Target: GCN5-related N-acetyl-transferase from Agrococcus jejuensis.

Target sequence: MRSHPSPPDGTTDAADSRQPLVSRRAPPYPGCMSESPEVEIVDAAEQGRFELRVGGELVSFVDYADHDGRRAFPHTQTYPEFGGRGYGTQVVRAALDEAVAAGRSVVPSCPFVRAVVQQHPAEYGALVA

Starting nanobody, numbered sequentially along the chain: QVQLQESGGGLVQPGGSLRLSCAASGSFSRVNVMGWYRQTPGNQRELVATIGSYRAKKYADSLKGRFTISRENAENTVYLQMNSLKPEDTAIYYCKYHALVGRGRQAEYWGQGTQVTVSS

A model of the two together, with the target as the first chain:
């Protein structure tokens, strides 16, 4: 049977430990650093937004509104005490990836969302109607 | 082409736990969603949980807090941790892979299912 208590090779600790998480692209850290607080991103459909939480605390979100088969993203927020750590980009990319998988057309009303789309045109350029 | 192999099902007593795994093989889209659905006899498959390649999660409302979906970076494997199992969780659990495979086209792939039975 396929094991899933993974061996100590790349599945549990193949991570970069060189940089703090705040101002760098923050890949997983190996070994002892597996205790890092878990980021969880959830489509909170009742609130019409994707939410990013760390340790259960809401850190960042991107609002969406669906109209005529298009998903607008009019607003994003990362709470100030969590700023500069890439959380806003993470939650926006999660929402855009869902739109790609679902075949959605997207209206990036929020300038932050628009910037992310423009920075990754091969991934997200086709979303913009 | 994507093939999905579920494992981890079985018989468990009420209150117990199981961890389902779904290993995906084949040619993958960079952006995809994988997830779990379940089916009881005479009913349609119902959503349990999904997770995108950028790790956005979605759960059926009735299962929040008991079930957790996760995804391994390098293996295209998703897991469903099922805690506090109840007899009504008895079902065949199917893994699903969903992705856009060209302009305007979507592909769905399903596993063959793994039986979960919660019974004393």
């Amino acid at each position: 049977m396929r094991s899933h208590p993974s061996p100590p090779d790349g599945t549990t600790d193949a991570a970069d430990s060189r940089q703090p998480l705040v101002s760098r692209r923050a890949p997983p850290y190996p070994g002892c650093m597996s205790e890092s607080p878990e980021v969880e991103i959830v489509d909170a459909a009742e609130q019409g937004r994707f939410e990013l939480r760390v340790g259960g605390e809401l850190v960042s979100f991107v609002d969406y509104a669906d109209h005529d088969g298009r998903r607008a993203f009019p607003h994003t927020q990362t709470y100030p005490e969590f700023g500069g750590r890439g959380y806003g980009t993470q939650v926006v990319r999660a929402a855009l990836d869902e739109a790609v998988a679902a075949g959605r057309s997207v209206v990036p009303s929020c300038p932050f969302v628009r910037a992310v789309v423009q920075q990754h045109p091969a991934e997200y350029g086709a979303l913009v109607a | 082409q994507v093939q999905l192999q579920e494992s981890g099902g079985g018989l468990v007593q009420p209150g117990g736990s199981l961890r389902l795994s779904c290993a995906a093989s084949g040619s993958f889209s960079r952006v995809n969603v994988m997830g779990w659905y379940r089916q009881t006899p005479g009913n349609q498959r119902e959503l349990v949980a999904t997770i995108g390649s950028y790790r956005a999660k979605k759960y059926a409302d009735s299962l929040k807090g008991r079930f957790t979906i996760s995804r391994e970076n390098a293996e295209n494997t998703v897991y469903l941790q099922m805690n506090s199992l109840k007899p009504e969780d008895t079902a065949i659990y199917y893994c699903k892979y969903h992705a856009l495979v060209g302009r305007g086209r979507q592909a769905e792939y399903w596993g063959q299912g793994t039986q979960v039975t919660v019974s004393s």

All structures and changes in binding described here were predicted by computation, and none was measured.

## Candidate 1: positions 33 and 54

Editing the binder's Val33 to Lys in CDR1 and Tyr54 to Asp in CDR2 was predicted to destabilize the complex. Val33 had only grazed target Ala101, while Tyr54 had rested on a target helix at Arg93, Ala94 and Asp97. The candidate could not be placed reliably. Trading a ring for a carboxylate near target Asp97 may have hurt, but neither edit was tested alone.

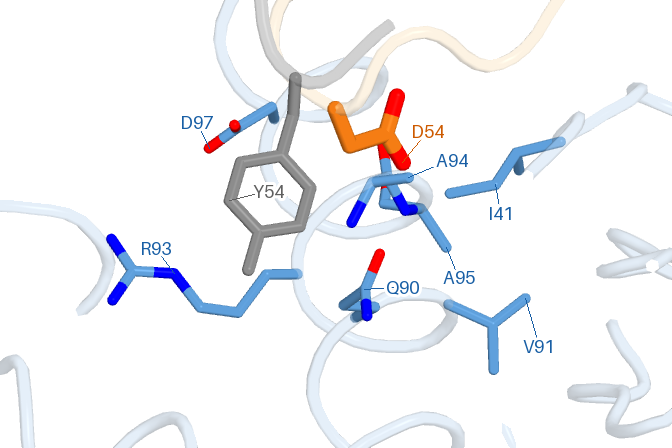
Tyr54 to Asp overlaid on the parent's pose, with the old side chain gray, the new one orange and target residues including Arg93, Ala94 and Asp97 blue. Here and below, any dashes link polar atoms that lie close in one sampled model; the text follows the consensus of the predictions, so the two can differ.

## Candidate 2: position 30

Arg30 to Tyr, in CDR1, ranked worse than the parent, which was still the starting design. The arginine had lain against target Glu123 and formed a salt bridge with it, despite the nearby positive charge of target Arg93. No dependable pose emerged for tyrosine. Losing the bridge perhaps cost more than relieving the repulsion gained.

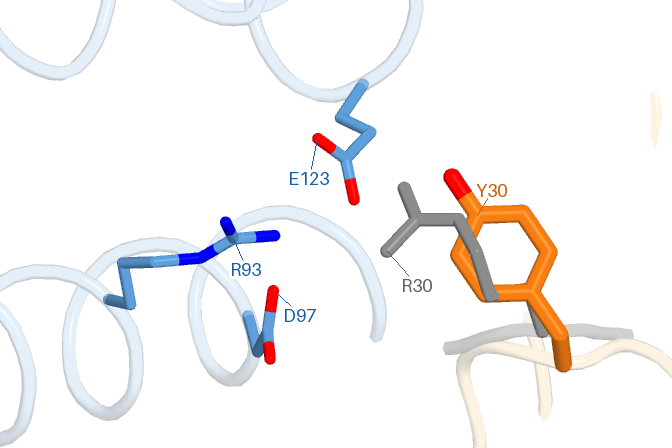
Arg30 to Tyr overlaid on the parent's pose, with target Arg93, Asp97 and Glu123.

## Candidate 3: position 57

The CDR2 edit Lys57 to Trp was predicted to destabilize the complex. The backbone of Lys57 had hydrogen-bonded to the backbone of Ile41 and Asp43 on a target strand. Tryptophan can make such bonds too, so its bulk or the lost charge may have been the trouble, though the candidate's pose was too uncertain to tell.

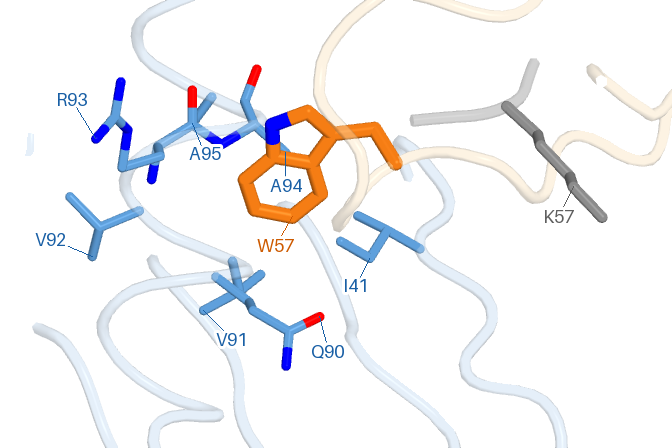
Lys57 to Trp laid onto the parent's pose, with target Ile41, Gln90 and Ala94.

## Candidate 4: positions 55 and 100

Together, Arg55 to Phe in CDR2 and Leu100 to Ile in CDR3 ranked worse. Arg55 had only brushed target Ile41, and Leu100 had skimmed target Val100, Ala101 and Gly103. With such faint old contacts and no trustworthy new pose, the decline went unexplained.

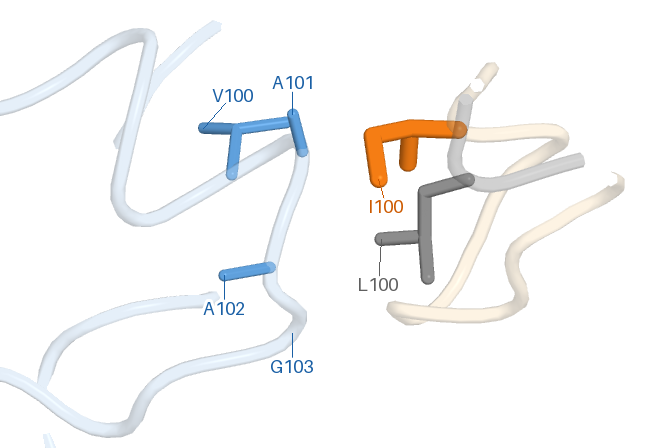
Leu100 to Ile laid onto the parent's pose, with target Val100, Ala101 and Gly103.

## Candidate 5: position 54

Tyr54 to Met, in CDR2, was predicted to stabilize the complex, and this candidate became the parent. Methionine lay against target Arg93, Ala94 and Asp97, just as tyrosine had. The unchanged partners did not account for the gain, although a slimmer, flexible side chain may have followed the helix surface more closely.

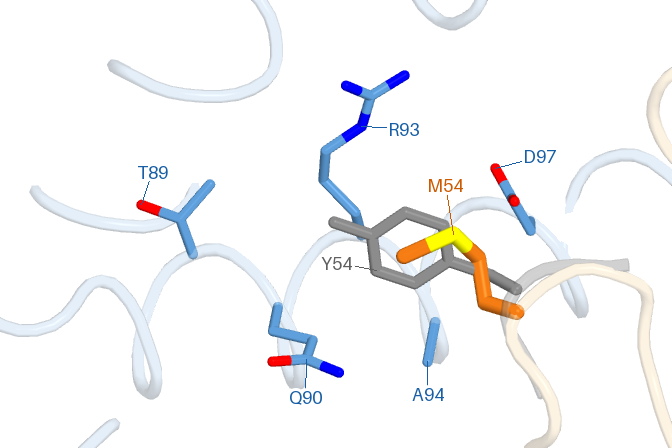
Tyr54 to Met, with target Gln90, Arg93, Ala94 and Asp97.

## Candidate 6: positions 53 and 57

With Ser53 to Arg and Lys57 to Thr, both in CDR2, the design ranked far worse. Ser53 had scarcely reached target Asp97. In this parent, Lys57 had a salt bridge to target Glu40 as well as its backbone bonds to Ile41 and Asp43. No reliable pose was found. Threonine cannot supply that bridge, which plausibly contributed to the loss.

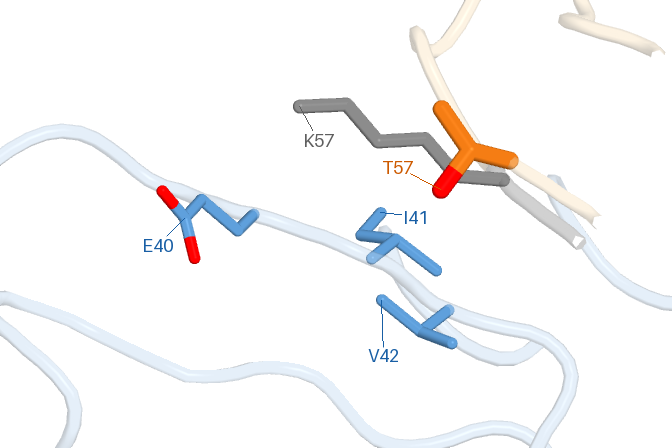
Lys57 to Thr, with target Glu40, Ile41 and Val42.

## Candidate 7: position 53

On its own, Ser53 to Arg ranked worse than the parent. Where serine had hardly met target Asp97, arginine formed salt bridges with Asp97 and Glu123 and a hydrogen bond to Tyr124, while approaching the like-charged Arg93.

The binder shifted, so that its Lys58 gained a salt bridge to target Glu98 and its Leu100 met Glu123. However, binder Val31, Met54 and Ala56 lost their packing against target Asp97, Ala94 and Phe50, respectively, which may have outweighed the new polar contacts. The milder decline than in candidate 6 suggested that Thr57 had added to the damage there.

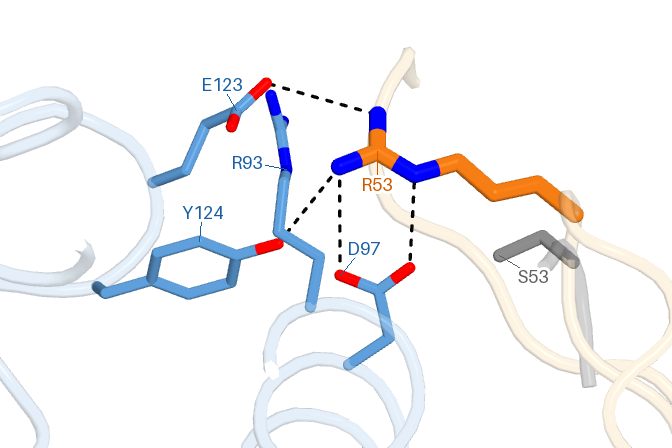
Ser53 to Arg, with target Arg93, Asp97, Glu123 and Tyr124.

## Candidate 8: position 99

In CDR3, Ala99 to Tyr was predicted to destabilize the complex. Both side chains made only glancing contact with target Ala101, and the neighbouring binder residue His98 lost its packing against that alanine. The ring apparently disturbed the loop without finding a surface of its own.

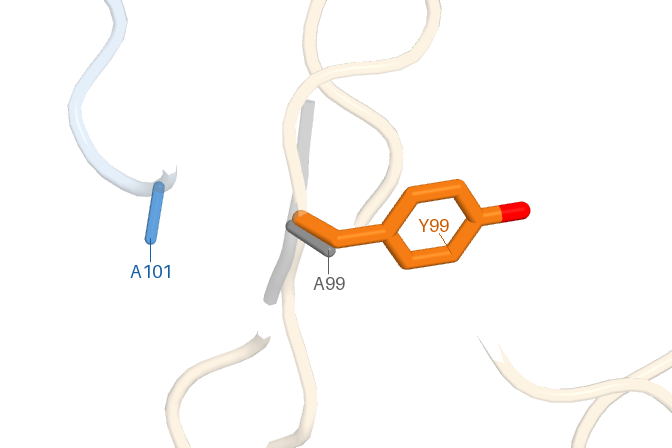
Ala99 to Tyr, with target Ala101.

## Candidate 9: positions 32 and 103

Asn32 to Asp in CDR1, combined with Arg103 to Leu in CDR3, ranked far worse. The old residues had only marginal contact with target Ala101 and Ala126, respectively, and the new pose was uncertain, so contacts did not explain the drop. Both edits made the binder more negative, possibly a poor match for this acid-rich site.

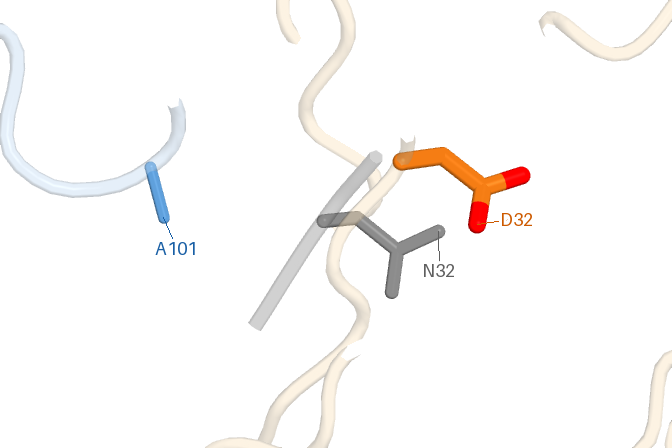
Asn32 to Asp, with target Ala101.

## Candidate 10: positions 30 and 31

The CDR1 edits Arg30 to Tyr and Val31 to Leu were predicted to destabilize the complex greatly. In this parent, Arg30 only grazed target Glu123, whereas Val31 sat against target Asp97 and Val100. The candidate had no convincing placement. Leucine may have been too long for the valine's space, but Tyr30 had already fared poorly in an earlier parent and could have shared the blame.

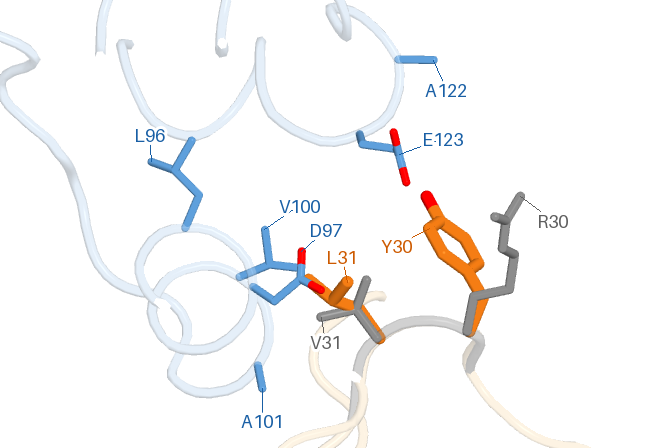
Arg30 to Tyr and Val31 to Leu overlaid on the parent's pose, with target Asp97, Val100 and Glu123.

## Candidate 11: position 54

Changing Met54 to Glu in CDR2 gave a candidate that ranked worse. Glutamate kept the packing against target Arg93 and Ala94, but methionine's contact with Asp97 became a close approach between negative charges. That repulsion was the likely cost, even with a target arginine nearby.

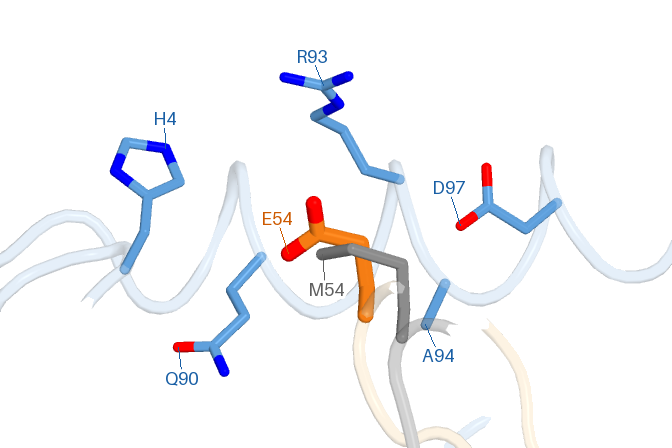
Met54 to Glu, with target Gln90, Arg93, Ala94 and Asp97.

## Candidate 12: positions 53 and 56

The CDR2 edits Ser53 to Arg and Ala56 to Leu were predicted to stabilize the complex greatly, and both were carried forward. Arg53 replaced serine's faint contact with packing against target Asp97, salt bridges to Asp97 and Glu123, and a hydrogen bond to Tyr124, though it again lay near Arg93. Leu56 kept alanine's contacts with target Ile41 and Phe50 and extended to Val42 and Glu98.

The pose moved. Binder Arg30 settled against target Glu123, Met54 gained a backbone hydrogen bond to Gln90, and Arg55 paired backbones with Ile41. Binder Lys57 lost its backbone bond to target Asp43, Lys58 its packing there, and His98 its packing against Ala101.

Since Arg53 alone had ranked worse in the same parent, adding Leu56 made the difference, perhaps by keeping hold of target Phe50 where alanine had fallen short. Leu56 was never tried alone, so the arginine's share remained unknown.

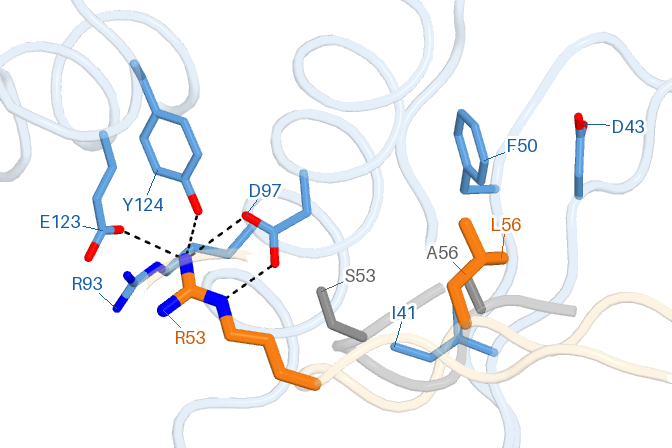
Ser53 to Arg and Ala56 to Leu, with target Ile41, Phe50, Asp97, Glu123 and Tyr124.

## Candidate 13: positions 31 and 53

Val31 to Ala in CDR1 and Arg53 to Trp in CDR2 ranked far worse than the new parent. Val31 had nestled against target Asp97, Val100 and Glu123, and Arg53 had linked Asp97, Glu123 and Tyr124. No credible pose resulted. Alanine offers less packing surface and tryptophan cannot form salt bridges, so either edit could have been costly.

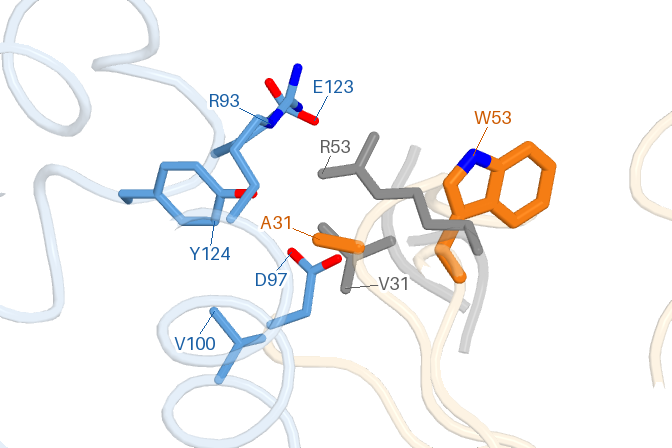
Val31 to Ala and Arg53 to Trp, with target Asp97, Val100, Glu123 and Tyr124.

## Candidate 14: position 54

Met54 to Phe, in CDR2, was predicted to destabilize the complex. The ring kept contact with target Arg93 and Ala94 and spread onto Gln90 and Asp97, but the backbone hydrogen bond to Gln90 disappeared, as did the one between binder Arg55 and target Ile41.

Elsewhere, binder Arg30 traded packing for a salt bridge with target Glu123, Leu56 reached Ala94, and His98 replaced Leu100 against Ala101. The lost backbone bonds may have mattered more than the wider coverage.

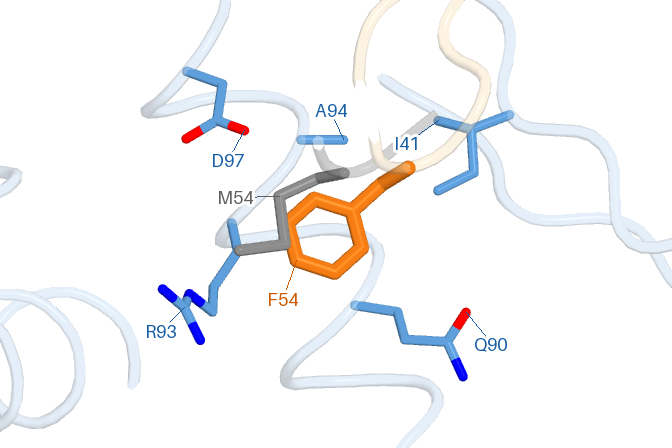
Met54 to Phe, with target Ile41, Gln90, Arg93, Ala94 and Asp97.

## Candidate 15: positions 54 and 56

Pairing Met54 to Asp with Leu56 to Met in CDR2 ranked far worse. Met54 had engaged target Gln90, Arg93 and Ala94, and Leu56 had covered Ile41, Val42, Phe50 and Glu98. The new pose was unresolved. An acid at position 54 again accompanied a decline, although losing leucine's branched shape could also have contributed.

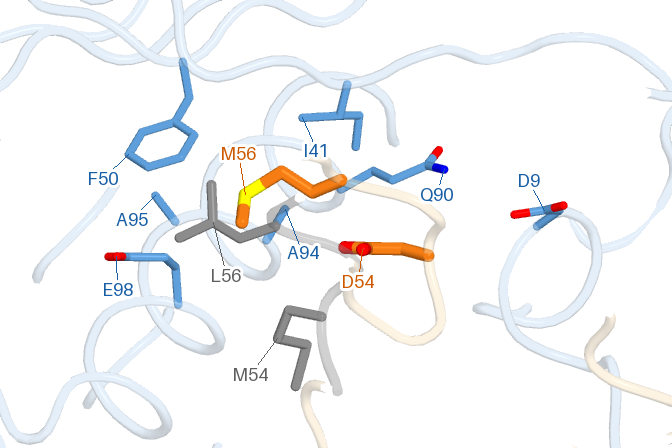
Met54 to Asp and Leu56 to Met, with target Ile41, Phe50, Gln90, Ala94 and Glu98.

## Candidate 16: position 102

Gly102 to Ala, in CDR3, ranked better and was kept in the parent. Glycine had made no lasting contact, whereas alanine rested against target Val100 and Leu127. Binder Arg103 gained a hydrogen bond to the backbone of target Ala126, while binder Leu100 left target Val100. The added methyl probably covered a small hydrophobic patch, and it may also have steadied the loop.

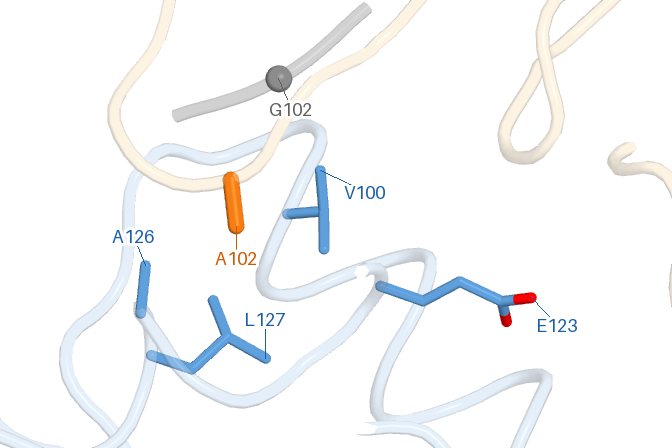
Gly102 to Ala, with the old binder laid onto the new pose beside target Val100, Glu123, Ala126 and Leu127.

## Candidate 17: positions 54 and 100

Met54 to Tyr in CDR2 and Leu100 to Trp in CDR3 were together predicted to destabilize the complex. Tyr54 still lay on target Gln90, Arg93 and Ala94 but lacked the backbone bond to Gln90. Trp100 exchanged leucine's contact with target Ala101 for Val100 and Glu123, hydrogen-bonding to the latter's backbone.

As the pose shifted, binder Asn32 gained packing and a hydrogen bond with target Asp97, and Val33 met Ala101. Binder Val31 came away from target Asp97 and Glu123, and Arg55 lost its backbone bond to Ile41. The result agreed with the earlier preference for methionine over tyrosine, but tryptophan's effect could not be separated.

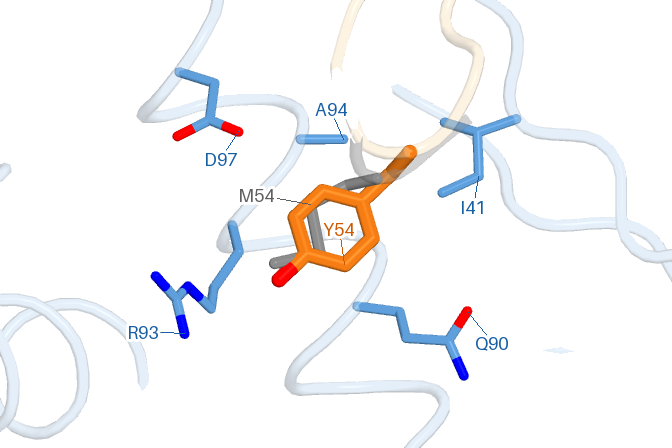
Met54 to Tyr, with target Ile41, Gln90, Arg93, Ala94 and Asp97.

## Candidate 18: positions 53 and 56

A candidate carrying Arg53 to Thr and Leu56 to Phe in CDR2 ranked far worse and gave no reliable pose. Threonine lacks the reach and charge with which arginine had engaged target Asp97, Glu123 and Tyr124. Phenylalanine may have crowded the space leucine had filled beside target Ile41 and Phe50. Neither edit was isolated.

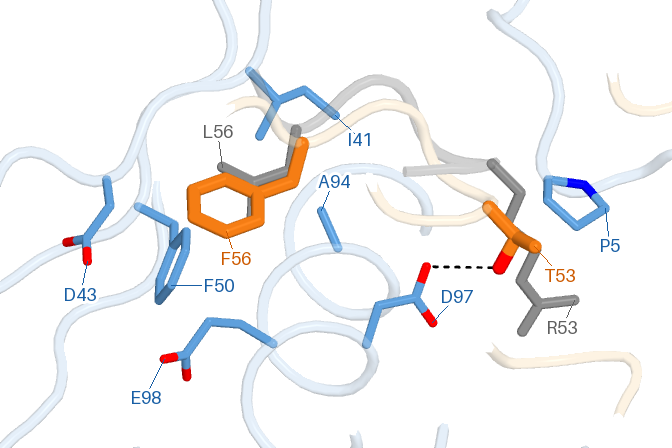
Arg53 to Thr and Leu56 to Phe, with target Ile41, Phe50, Asp97 and Glu98.

## The final design and what the predictions favor

Candidate 16 was the best overall, carrying Ser53 to Arg, Tyr54 to Met, Ala56 to Leu and Gly102 to Ala. It ranked far better than the start, and its interface was predicted with confidence.

Final sequence: QVQLQESGGGLVQPGGSLRLSCAASGSFSRVNVMGWYRQTPGNQRELVATIGRMRLKKYADSLKGRFTISRENAENTVYLQMNSLKPEDTAIYYCKYHALVARGRQAEYWGQGTQVTVSS

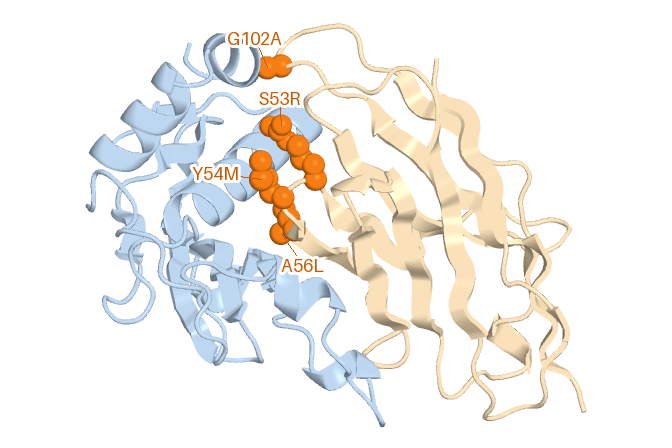
The whole final complex, with the target pale blue, the binder pale orange and the side chains that differ from the start as orange spheres.

The predictions favor a binder whose CDR2 spans the target's strands and helices. At binder position 56 they favor a medium-sized aliphatic side chain, leucine, against target Ile41 and Phe50. Alongside that leucine, a long positive side chain at 53 suits target Asp97 and Glu123, though arginine was unfavorable without it. At 54 they favor flexible, uncharged methionine along target Gln90, Arg93 and Ala94. Binder Arg55 and Lys57 hold the strand through backbone bonds to target Ile41, with the lysine's charge matched to Glu40.

Around this core, they favor compact nonpolar residues: binder Val31 against target Asp97, Val100 and Glu123, and binder Ala102 against target Val100 and Leu127. Binder Arg30, Leu100 and Arg103 complete the modelled interface, meeting target Glu123, Ala101, and Ser105 with Ala126, respectively.

The predictions disfavor acids or aromatic rings at binder position 54, tyrosine at 30 or 99, and tryptophan at 57. Replacing Val31, Arg53 or Leu56 also looked risky, though that evidence came only from paired edits. New contacts tended not to improve predicted binding when they came at the expense of the packing and backbone bonds at the heart of this site.